Target, the glucitol operon repressor of Mycolicibacterium smegmatis (possibly a single domain of it): MDALVGPVAETAIASFRVDATYVGVHGIDPDAGLTSPNIAEAHTNRALIAIGAKLVVLADHTKYGEIGTNVFADLRQVDTLITDDRLADADRATLAGLVGTVMTAEVTTQP
Starting binder, a nanobody: QVQLQESGGGLVQAGGSLRLSCAASGNISRIYTMGWYRQAPGKEREFVAAIFTDGELLYADSVKGRFTISRDNAKNTVYLQMNSLKPEDTAVYYCASNNRLYWGQGTQVTVSS

A model of the two together, with the target as the first chain:
């Protein structure tokens, strides 16, 4: 979870400073969309998405195919998905057909 | 695919009221939110109000207390009641669904002083 908020996430935030909403998710699925098992989190995310100009989603490969109980966005609403380099090529291709841009972050935390 | 049709715009004096309507048609079973955005000349489109499927409402600070969003599910229509209108409310108002995924064509609201 926290691996996507390190140096690469900070670089992505610097690239989209104005009018962007950054959202971490518990689940990303081609059919179900962006979901959360927590209704309060889903409601907050829906509100943030409604007021922002761009939607940037941070989700590592473990979130692909995960489906929570509360849908808060369709993948076609996603401007940029930031994921890791462990996402399977077929899954990456599927997401690239739905979101605006897929960015791959190298998840490396070296002391 | 979802189609959105706005109506109800027009010219009104400051302090007056207007009610905008947005009728949704097409593949509406997947609509999670409907809302209103506006764009004044030379400015970026900005959020105004939204209504979610669970009935929760969201307003921009600039319109709180003056604008009310509501929904008639039988007609698949969302309304924006705009009271105490100010010249700065002048803009093209756009209906949107699913947090800006689908857009209407816009309706002009002009508030004269």
């Amino acid at each position: 979870m926290d691996a996507l908020v390190g140096p690469v996430a900070e670089t992505a935030i610097a690239s989209f400073r104005v009018d962007a909403t950054y959202v971490g998710v518990h689940g990303i699925d081609p059919d179900a969309g962006l979901t959360s098992p927590n209704i309060a989190e889903a409601h907050t995310n829906r509100a943030l998405i409604a007021i922002g100009a761009k939607l940037v989603v941070l989700a590592d490969h473990t979130k692909y195919g995960e489906i929570g109980t509360n849908v808060f966005a369709d993948l076609r609403q996603v401007d940029t998905l930031i994921t890791d380099d462990r996402l399977a090529d077929a899954d990456r291709a599927t997401l690239a057909g739905l979101v605006g841009t897929v960015m791959t972050a190298e998840v490396t935390t070296q002391p | 695919q979802v189609q959105l049709q706005e109506s109800g715009g027009g010219l009104v004096q400051a302090g007056g009221s207007l009610r905008l309507s947005c009728a949704a048609s097409g593949n509406i079973s997947r609509i999670y939110t409907m809302g209103w955005y506006r764009q004044a000349p030379g400015k970026e489109r900005e959020f105004v109000a939204a209504i979610f499927t669970d009935g929760e409402l969201l307003y921009a600070d600039s319109v709180k207390g003056r604008f009310t969003i509501s929904r008639d599910n039988a007609k698949n229509t969302v309304y924006l009641q705009m009271n105490s209108l100010k010249p700065e409310d002048t803009a093209v108002y756009y209906c949107a669904s699913n947090n800006r995924l689908y857009w209407g064509q816009g309706t002009q609201v002009t508030v004269s002083s």

The structures and the binding outcomes described here are all computed, and none has been confirmed by experiment. Residues are numbered straight along each chain, not by an antibody scheme.

The site lies where helices, strands and loops of the target meet. The helices supply H43, R46, A47, I49, A50, I51, R76 and Q77, the strands V71, F72 and A73, and the loops G52, A53 and D74. It is a mixed surface: greasy patches sit beside positive charges at R46 and R76 and a negative one at D74. A nanobody reaches its target mainly through three loops, CDR1, CDR2 and CDR3. The starting binder has no reliably predicted placement on the target, so its contacts cannot be described. Each step makes one mutation in the current best design, called the baseline.

Step 1: F to V at position 52

Position 52 is in CDR2 of the binder. The mutation F to V ranks lower than the baseline in the predictions, so F52 stays. Neither version has a dependable modelled pose, so no contact explains the drop. V is smaller than F and has no aromatic ring, and that loss may be what counts here.

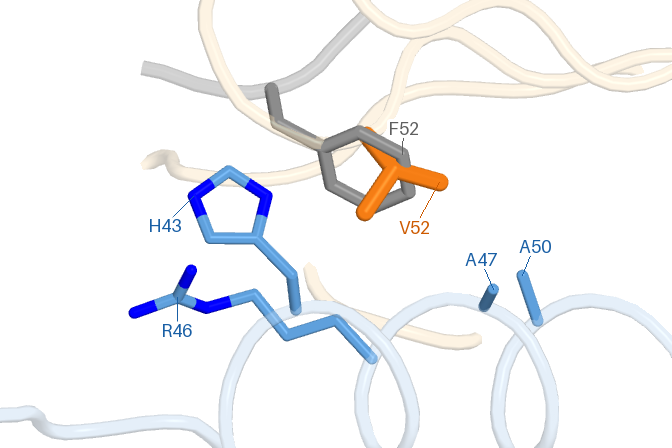
F52V in the binder, with the old side chain in gray, the new one in orange and target residues H43, R46, A47 and A50 in blue. Dashes in these pictures mark polar contacts in a single prediction; the description keeps to bonds found in a majority of the models.

Step 2: L to D at position 101

This mutation is in CDR3, near the end of the loop. L to D is predicted to weaken binding, and the baseline keeps L101. Again there is no trustworthy pose before or after, so the contacts are silent. The swap trades a greasy side chain for a negatively charged one, which suggests that this position prefers a hydrophobic residue.

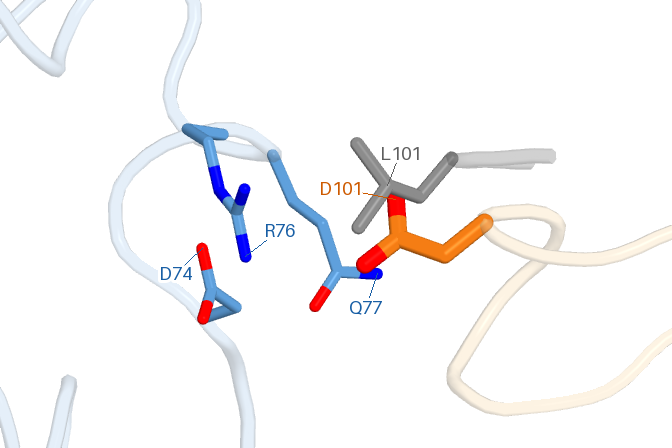
L101D in the binder, shown with target residues D74, R76 and Q77.

Step 3: R to K at position 100

One residue earlier in CDR3, R becomes K. The predicted effect is neutral, and the baseline keeps R100. No contacts can be compared, because neither design is placed with confidence. Both side chains are long and positively charged, which probably accounts for the similar result.

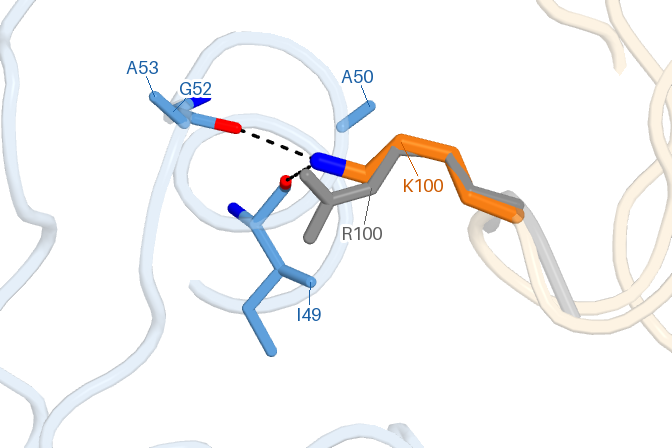
R100K in the binder, with the old binder laid onto the new pose, near target residues I49, A50, G52 and A53.

Step 4: R to W at position 100

The same position now takes W. This time the predicted effect is negative, and R100 stays. The contacts remain unknown in both designs. W is large and aromatic but carries no charge; since K did no harm here, the loss of positive charge is a reasonable suspect, though bulk could matter too.

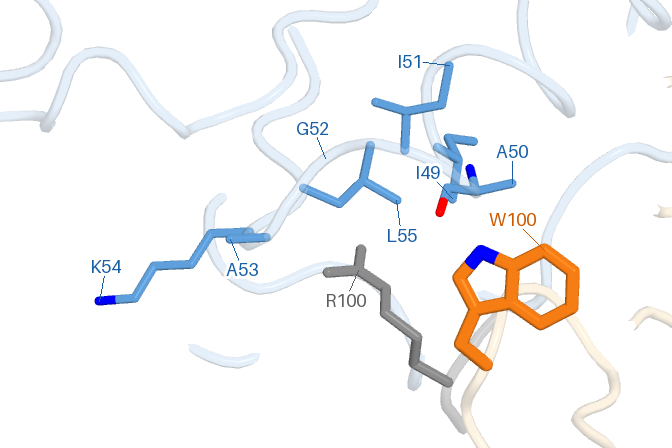
R100W in the binder, shown with target residues I49, A50, I51, G52, A53, K54 and L55.

Step 5: N to G at position 99

Also in CDR3, N becomes G, which removes the whole side chain. Predicted affinity is about unchanged, and the baseline keeps N99. Without a settled pose for either version, the model cannot show what N99 was doing. The result hints only that its side chain is not critical in this starting design.

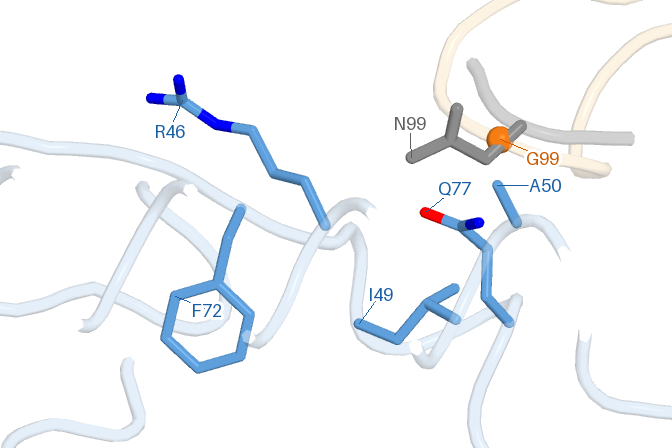
N99G in the binder, shown with target residues R46, I49, A50, F72 and Q77.

Step 6: F to Y at position 52

Back in CDR2, F becomes Y, which keeps the ring and adds a hydroxyl group. The modelled interaction gets much stronger, and Y52 joins the baseline. The binder now has a confident predicted pose, in which Y52 lies against the target's R46. An aromatic ring can sit well against the flat, charged end of an arginine, and the added polar group may suit this partly polar surface. As F52 had no reliable pose, the gain cannot be traced to one contact.

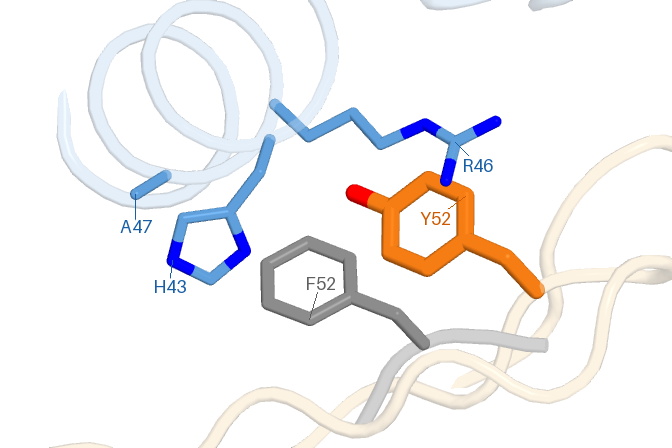
F52Y in the binder, shown with target residues H43, R46 and A47.

Step 7: E to D at position 56

E56, in CDR2, becomes D, one carbon shorter with the same negative charge. The design ranks level with the baseline, which keeps E56. Before the change, E56 hydrogen-bonds to and packs against the target's H43 and forms a salt bridge with R46. D56 keeps all of these, so the retained charge likely explains the tie. Elsewhere the binder's Y32 shifts its hydrogen bond from the backbone of F72 to that of D74, and N99 gains packing on Q77.

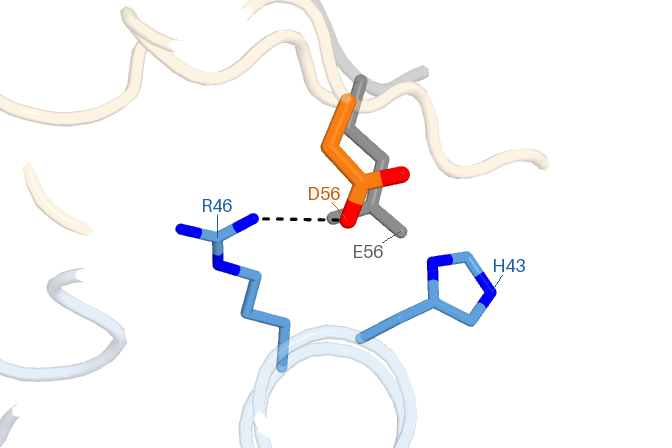
E56D in the binder, shown with target residues H43 and R46.

Step 8: Y to L at position 32

Position 32 is in CDR1. Changing Y to L is predicted to strengthen binding by a large margin, and L32 joins Y52 in the baseline. Y32 packs along the target's V71, F72, A73 and D74, with hydrogen bonds to the backbone of F72 and to Q77. L32 gives up both bonds and the D74 contact but still covers V71, F72 and A73. A purely greasy side chain probably suits this greasy strand better than one with a polar group. CDR3 also adjusts: N98 now packs on Q77, while R100 loses its hydrogen bonds to the backbones of I49 and A50.

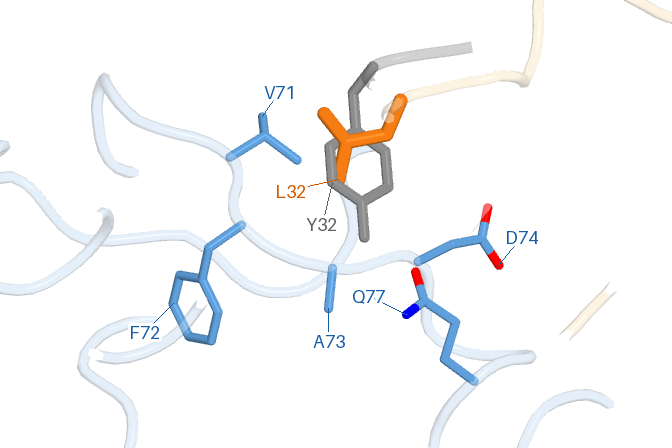
Y32L in the binder, shown with target residues V71, F72, A73, D74 and Q77.

Step 9: Y to R at position 52

Y52, which rests on the target's R46, becomes R. The variant ranks far lower in the predictions, and Y52 stays. The confident pose disappears, so no contacts remain to describe for R52. A likely reason is that the aromatic ring is replaced by a positive charge beside R46, which is positive too.

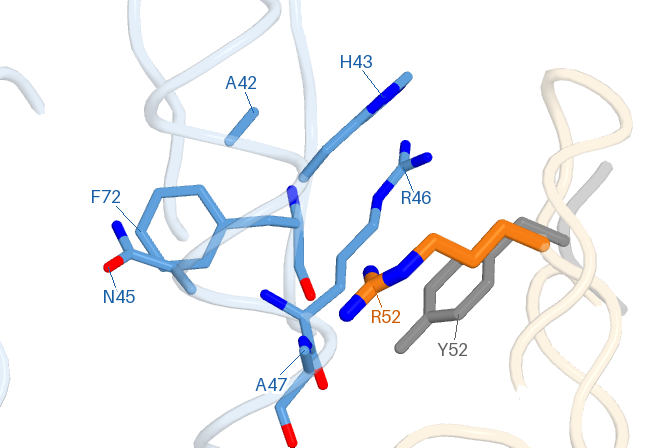
Y52R in the binder, with the variant laid onto the earlier design's pose, near target residues A42, H43, N45, R46, A47 and F72.

Step 10: Y to T at position 52

The same residue is now changed to T, which is small and uncharged but still has a hydroxyl group. Predicted affinity falls sharply, and the baseline is unchanged. The packing on R46 can no longer be seen, because the pose again becomes unreliable. A hydroxyl alone evidently does not stand in for Y in the model; the missing ring is the probable cause.

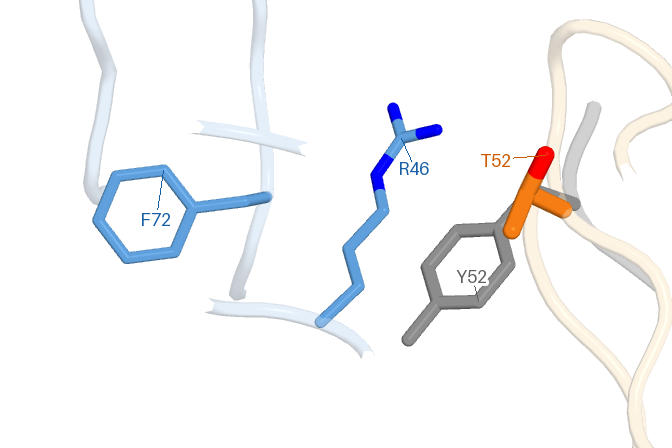
Y52T in the binder, with the variant laid onto the earlier design's pose, near target residues R46 and F72.

Step 11: N to S at position 99

N99 in CDR3 packs on the target's I49 and hydrogen-bonds to Q77. With S in its place, the modelled interaction is essentially as strong as before, and N99 is kept. S99 loses the packing on I49 but keeps the bond to Q77. S is smaller yet still polar, which may be enough here.

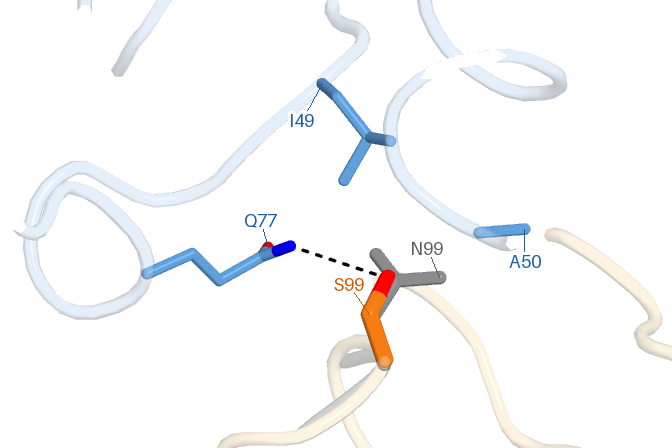
N99S in the binder, shown with target residues I49, A50 and Q77.

Step 12: Y to F at position 52

This mutation removes only the hydroxyl group from Y52. It is expected to reduce affinity, though less severely than R or T did, and Y52 remains. F52 still packs on the target's R46. The losses lie elsewhere: L32 no longer packs on F72, nor L101 on Q77. The hydroxyl seems to help, but the contacts show no direct partner for it, so how it does so is unclear.

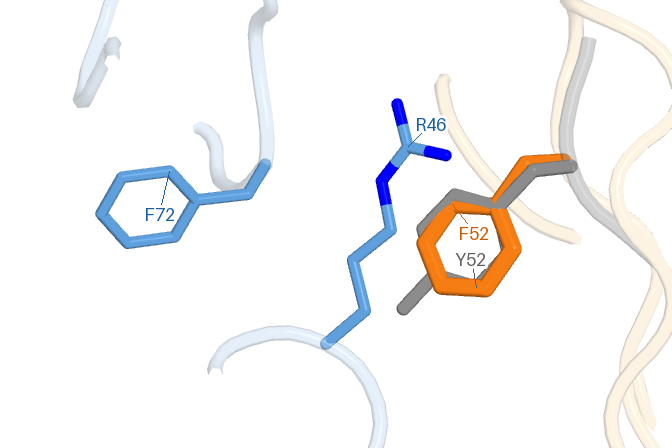
Y52F in the binder, shown with target residues R46 and F72.

Step 13: R to K at position 30

R30, in CDR1, forms a salt bridge with the target's D74 but also lies close to R76, which has the same charge. Changing it to K makes almost no predicted difference, and R30 stays. K30 makes only slight contact with D74 and R76. Perhaps the attraction and the repulsion largely cancel, so that loosening both costs little.

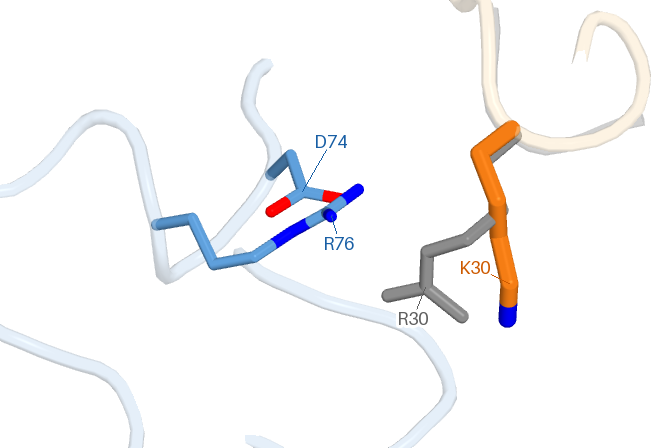
R30K in the binder, shown with target residues D74 and R76.

Step 14: N to P at position 99

N99 is replaced again, now by P. The predicted effect is strongly negative, and the baseline keeps N99. The packing on the target's I49 and the hydrogen bond to Q77 are gone, leaving P99 only a glancing contact with Q77. The neighbouring N98 also loses its backbone hydrogen bond to Q77, while Y37 gains packing on A50. Since G and S were both tolerated at this position, the stiffness of P, which restricts the loop's backbone, is the likelier culprit.

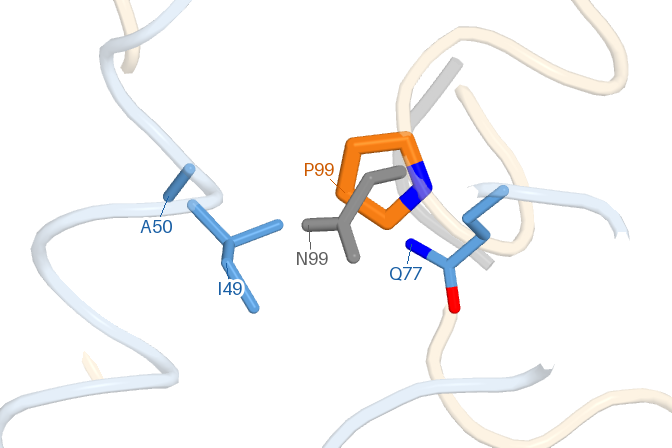
N99P in the binder, shown with target residues I49, A50 and Q77.

Step 15: N to D at position 98

N98, in CDR3, packs on the target's Q77 and hydrogen-bonds to it through its own backbone. Mutating it to D leaves the predicted ranking about level, and N98 is retained. D98 keeps both contacts, as might be expected when the bond does not depend on the side chain. Nearby, Y102 gains a hydrogen bond to R76 and L101 loses its packing on Q77.

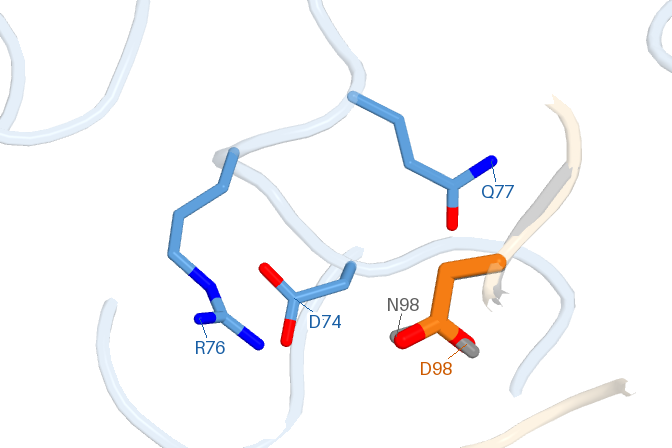
N98D in the binder, shown with target residues D74, R76 and Q77.

Step 16: L to D at position 32

L32 in CDR1, which covers the target's V71, F72 and A73, becomes D. The modelled interaction gets far weaker, and L32 stays. D32 only grazes A73, D74 and Q77. New contacts appear in CDR3, from N99 to Q77, R100 to the backbone of I49 and Y102 to R76, yet they do not make up the loss. A negative charge is probably a poor fit for a greasy strand, all the more with D74 close by.

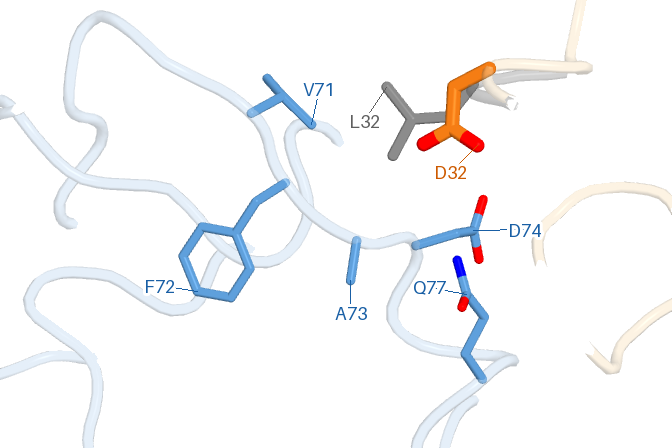
L32D in the binder, shown with target residues V71, F72, A73, D74 and Q77.

Step 17: R to S at position 100

In the baseline, R100 hydrogen-bonds to the backbone of the target's G52 and packs on A53. Shortening it to S is predicted to weaken binding severely, and R100 is kept. S100 has no lasting contact with the target. It is probably too short to reach what R100 reaches, and it has no charge.

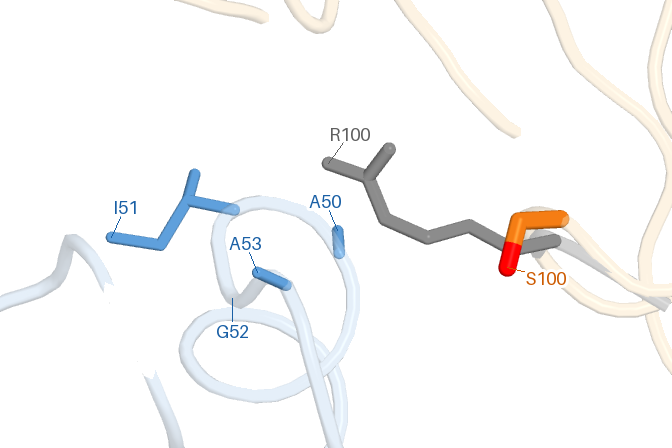
R100S in the binder, shown with target residues A50, I51, G52 and A53.

Step 18: T to R at position 53

T53 is in CDR2, beside Y52, but makes no lasting contact with the target. With R there instead, the design ranks about equal to the baseline, which keeps T53. R53 finds no stable partner either, so the added length and charge have little to act on.

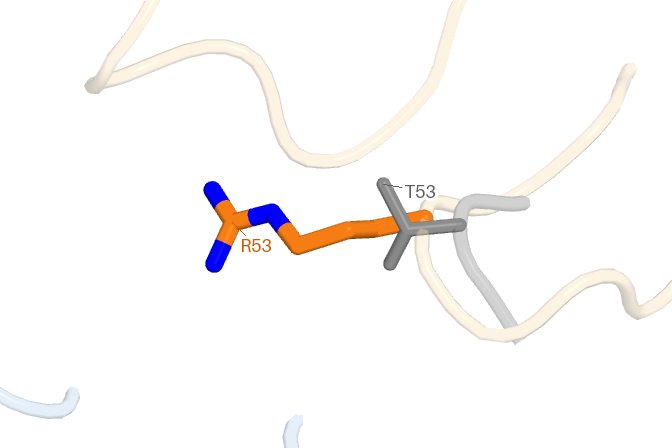
T53R in the binder, with no target residue close enough to be drawn.

The best design

The best design overall carries two mutations, F52Y and L32 in place of Y32, and is predicted to bind far better than the starting one.

Final binder: QVQLQESGGGLVQAGGSLRLSCAASGNISRILTMGWYRQAPGKEREFVAAIYTDGELLYADSVKGRFTISRDNAKNTVYLQMNSLKPEDTAVYYCASNNRLYWGQGTQVTVSS

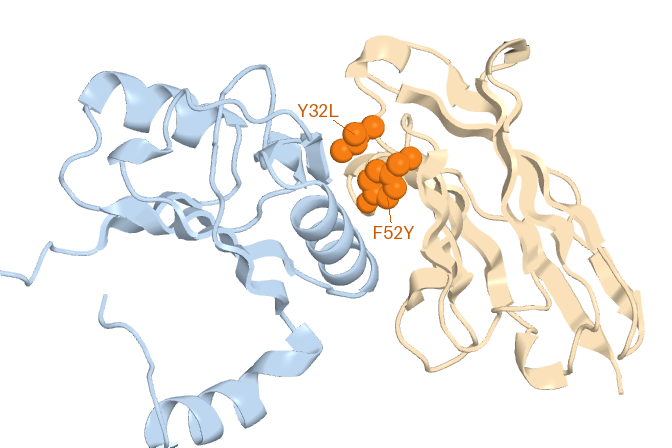
The whole final complex, with the target in pale blue, the binder in pale orange and the side chains that differ from the start as orange spheres.

What this target wants from a binder

The predictions favor an aromatic residue with a hydroxyl group at position 52, against the target's R46. Y is best there, F is weaker, and V, T and R should be avoided. Position 32 calls for a greasy side chain over V71, F72 and A73: L outranks Y, and D does badly.

At position 100, a long, positively charged side chain is the safest choice. R reaches G52 and A53, K looked equivalent in the starting design, and W and S both ranked lower. Position 99 accepts N, S and probably G, but not P. Position 101 seems to want a hydrophobic residue such as L, which packs on R76 and Q77, though D was tried there only before a reliable pose existed.

Negative charge belongs near R46 and H43, where E56 and D54 sit; D serves as well as E at position 56, while position 54 was never varied. Positions 30, 53 and 98 tolerated the single change tried at each, so they look like less urgent places to seek gains.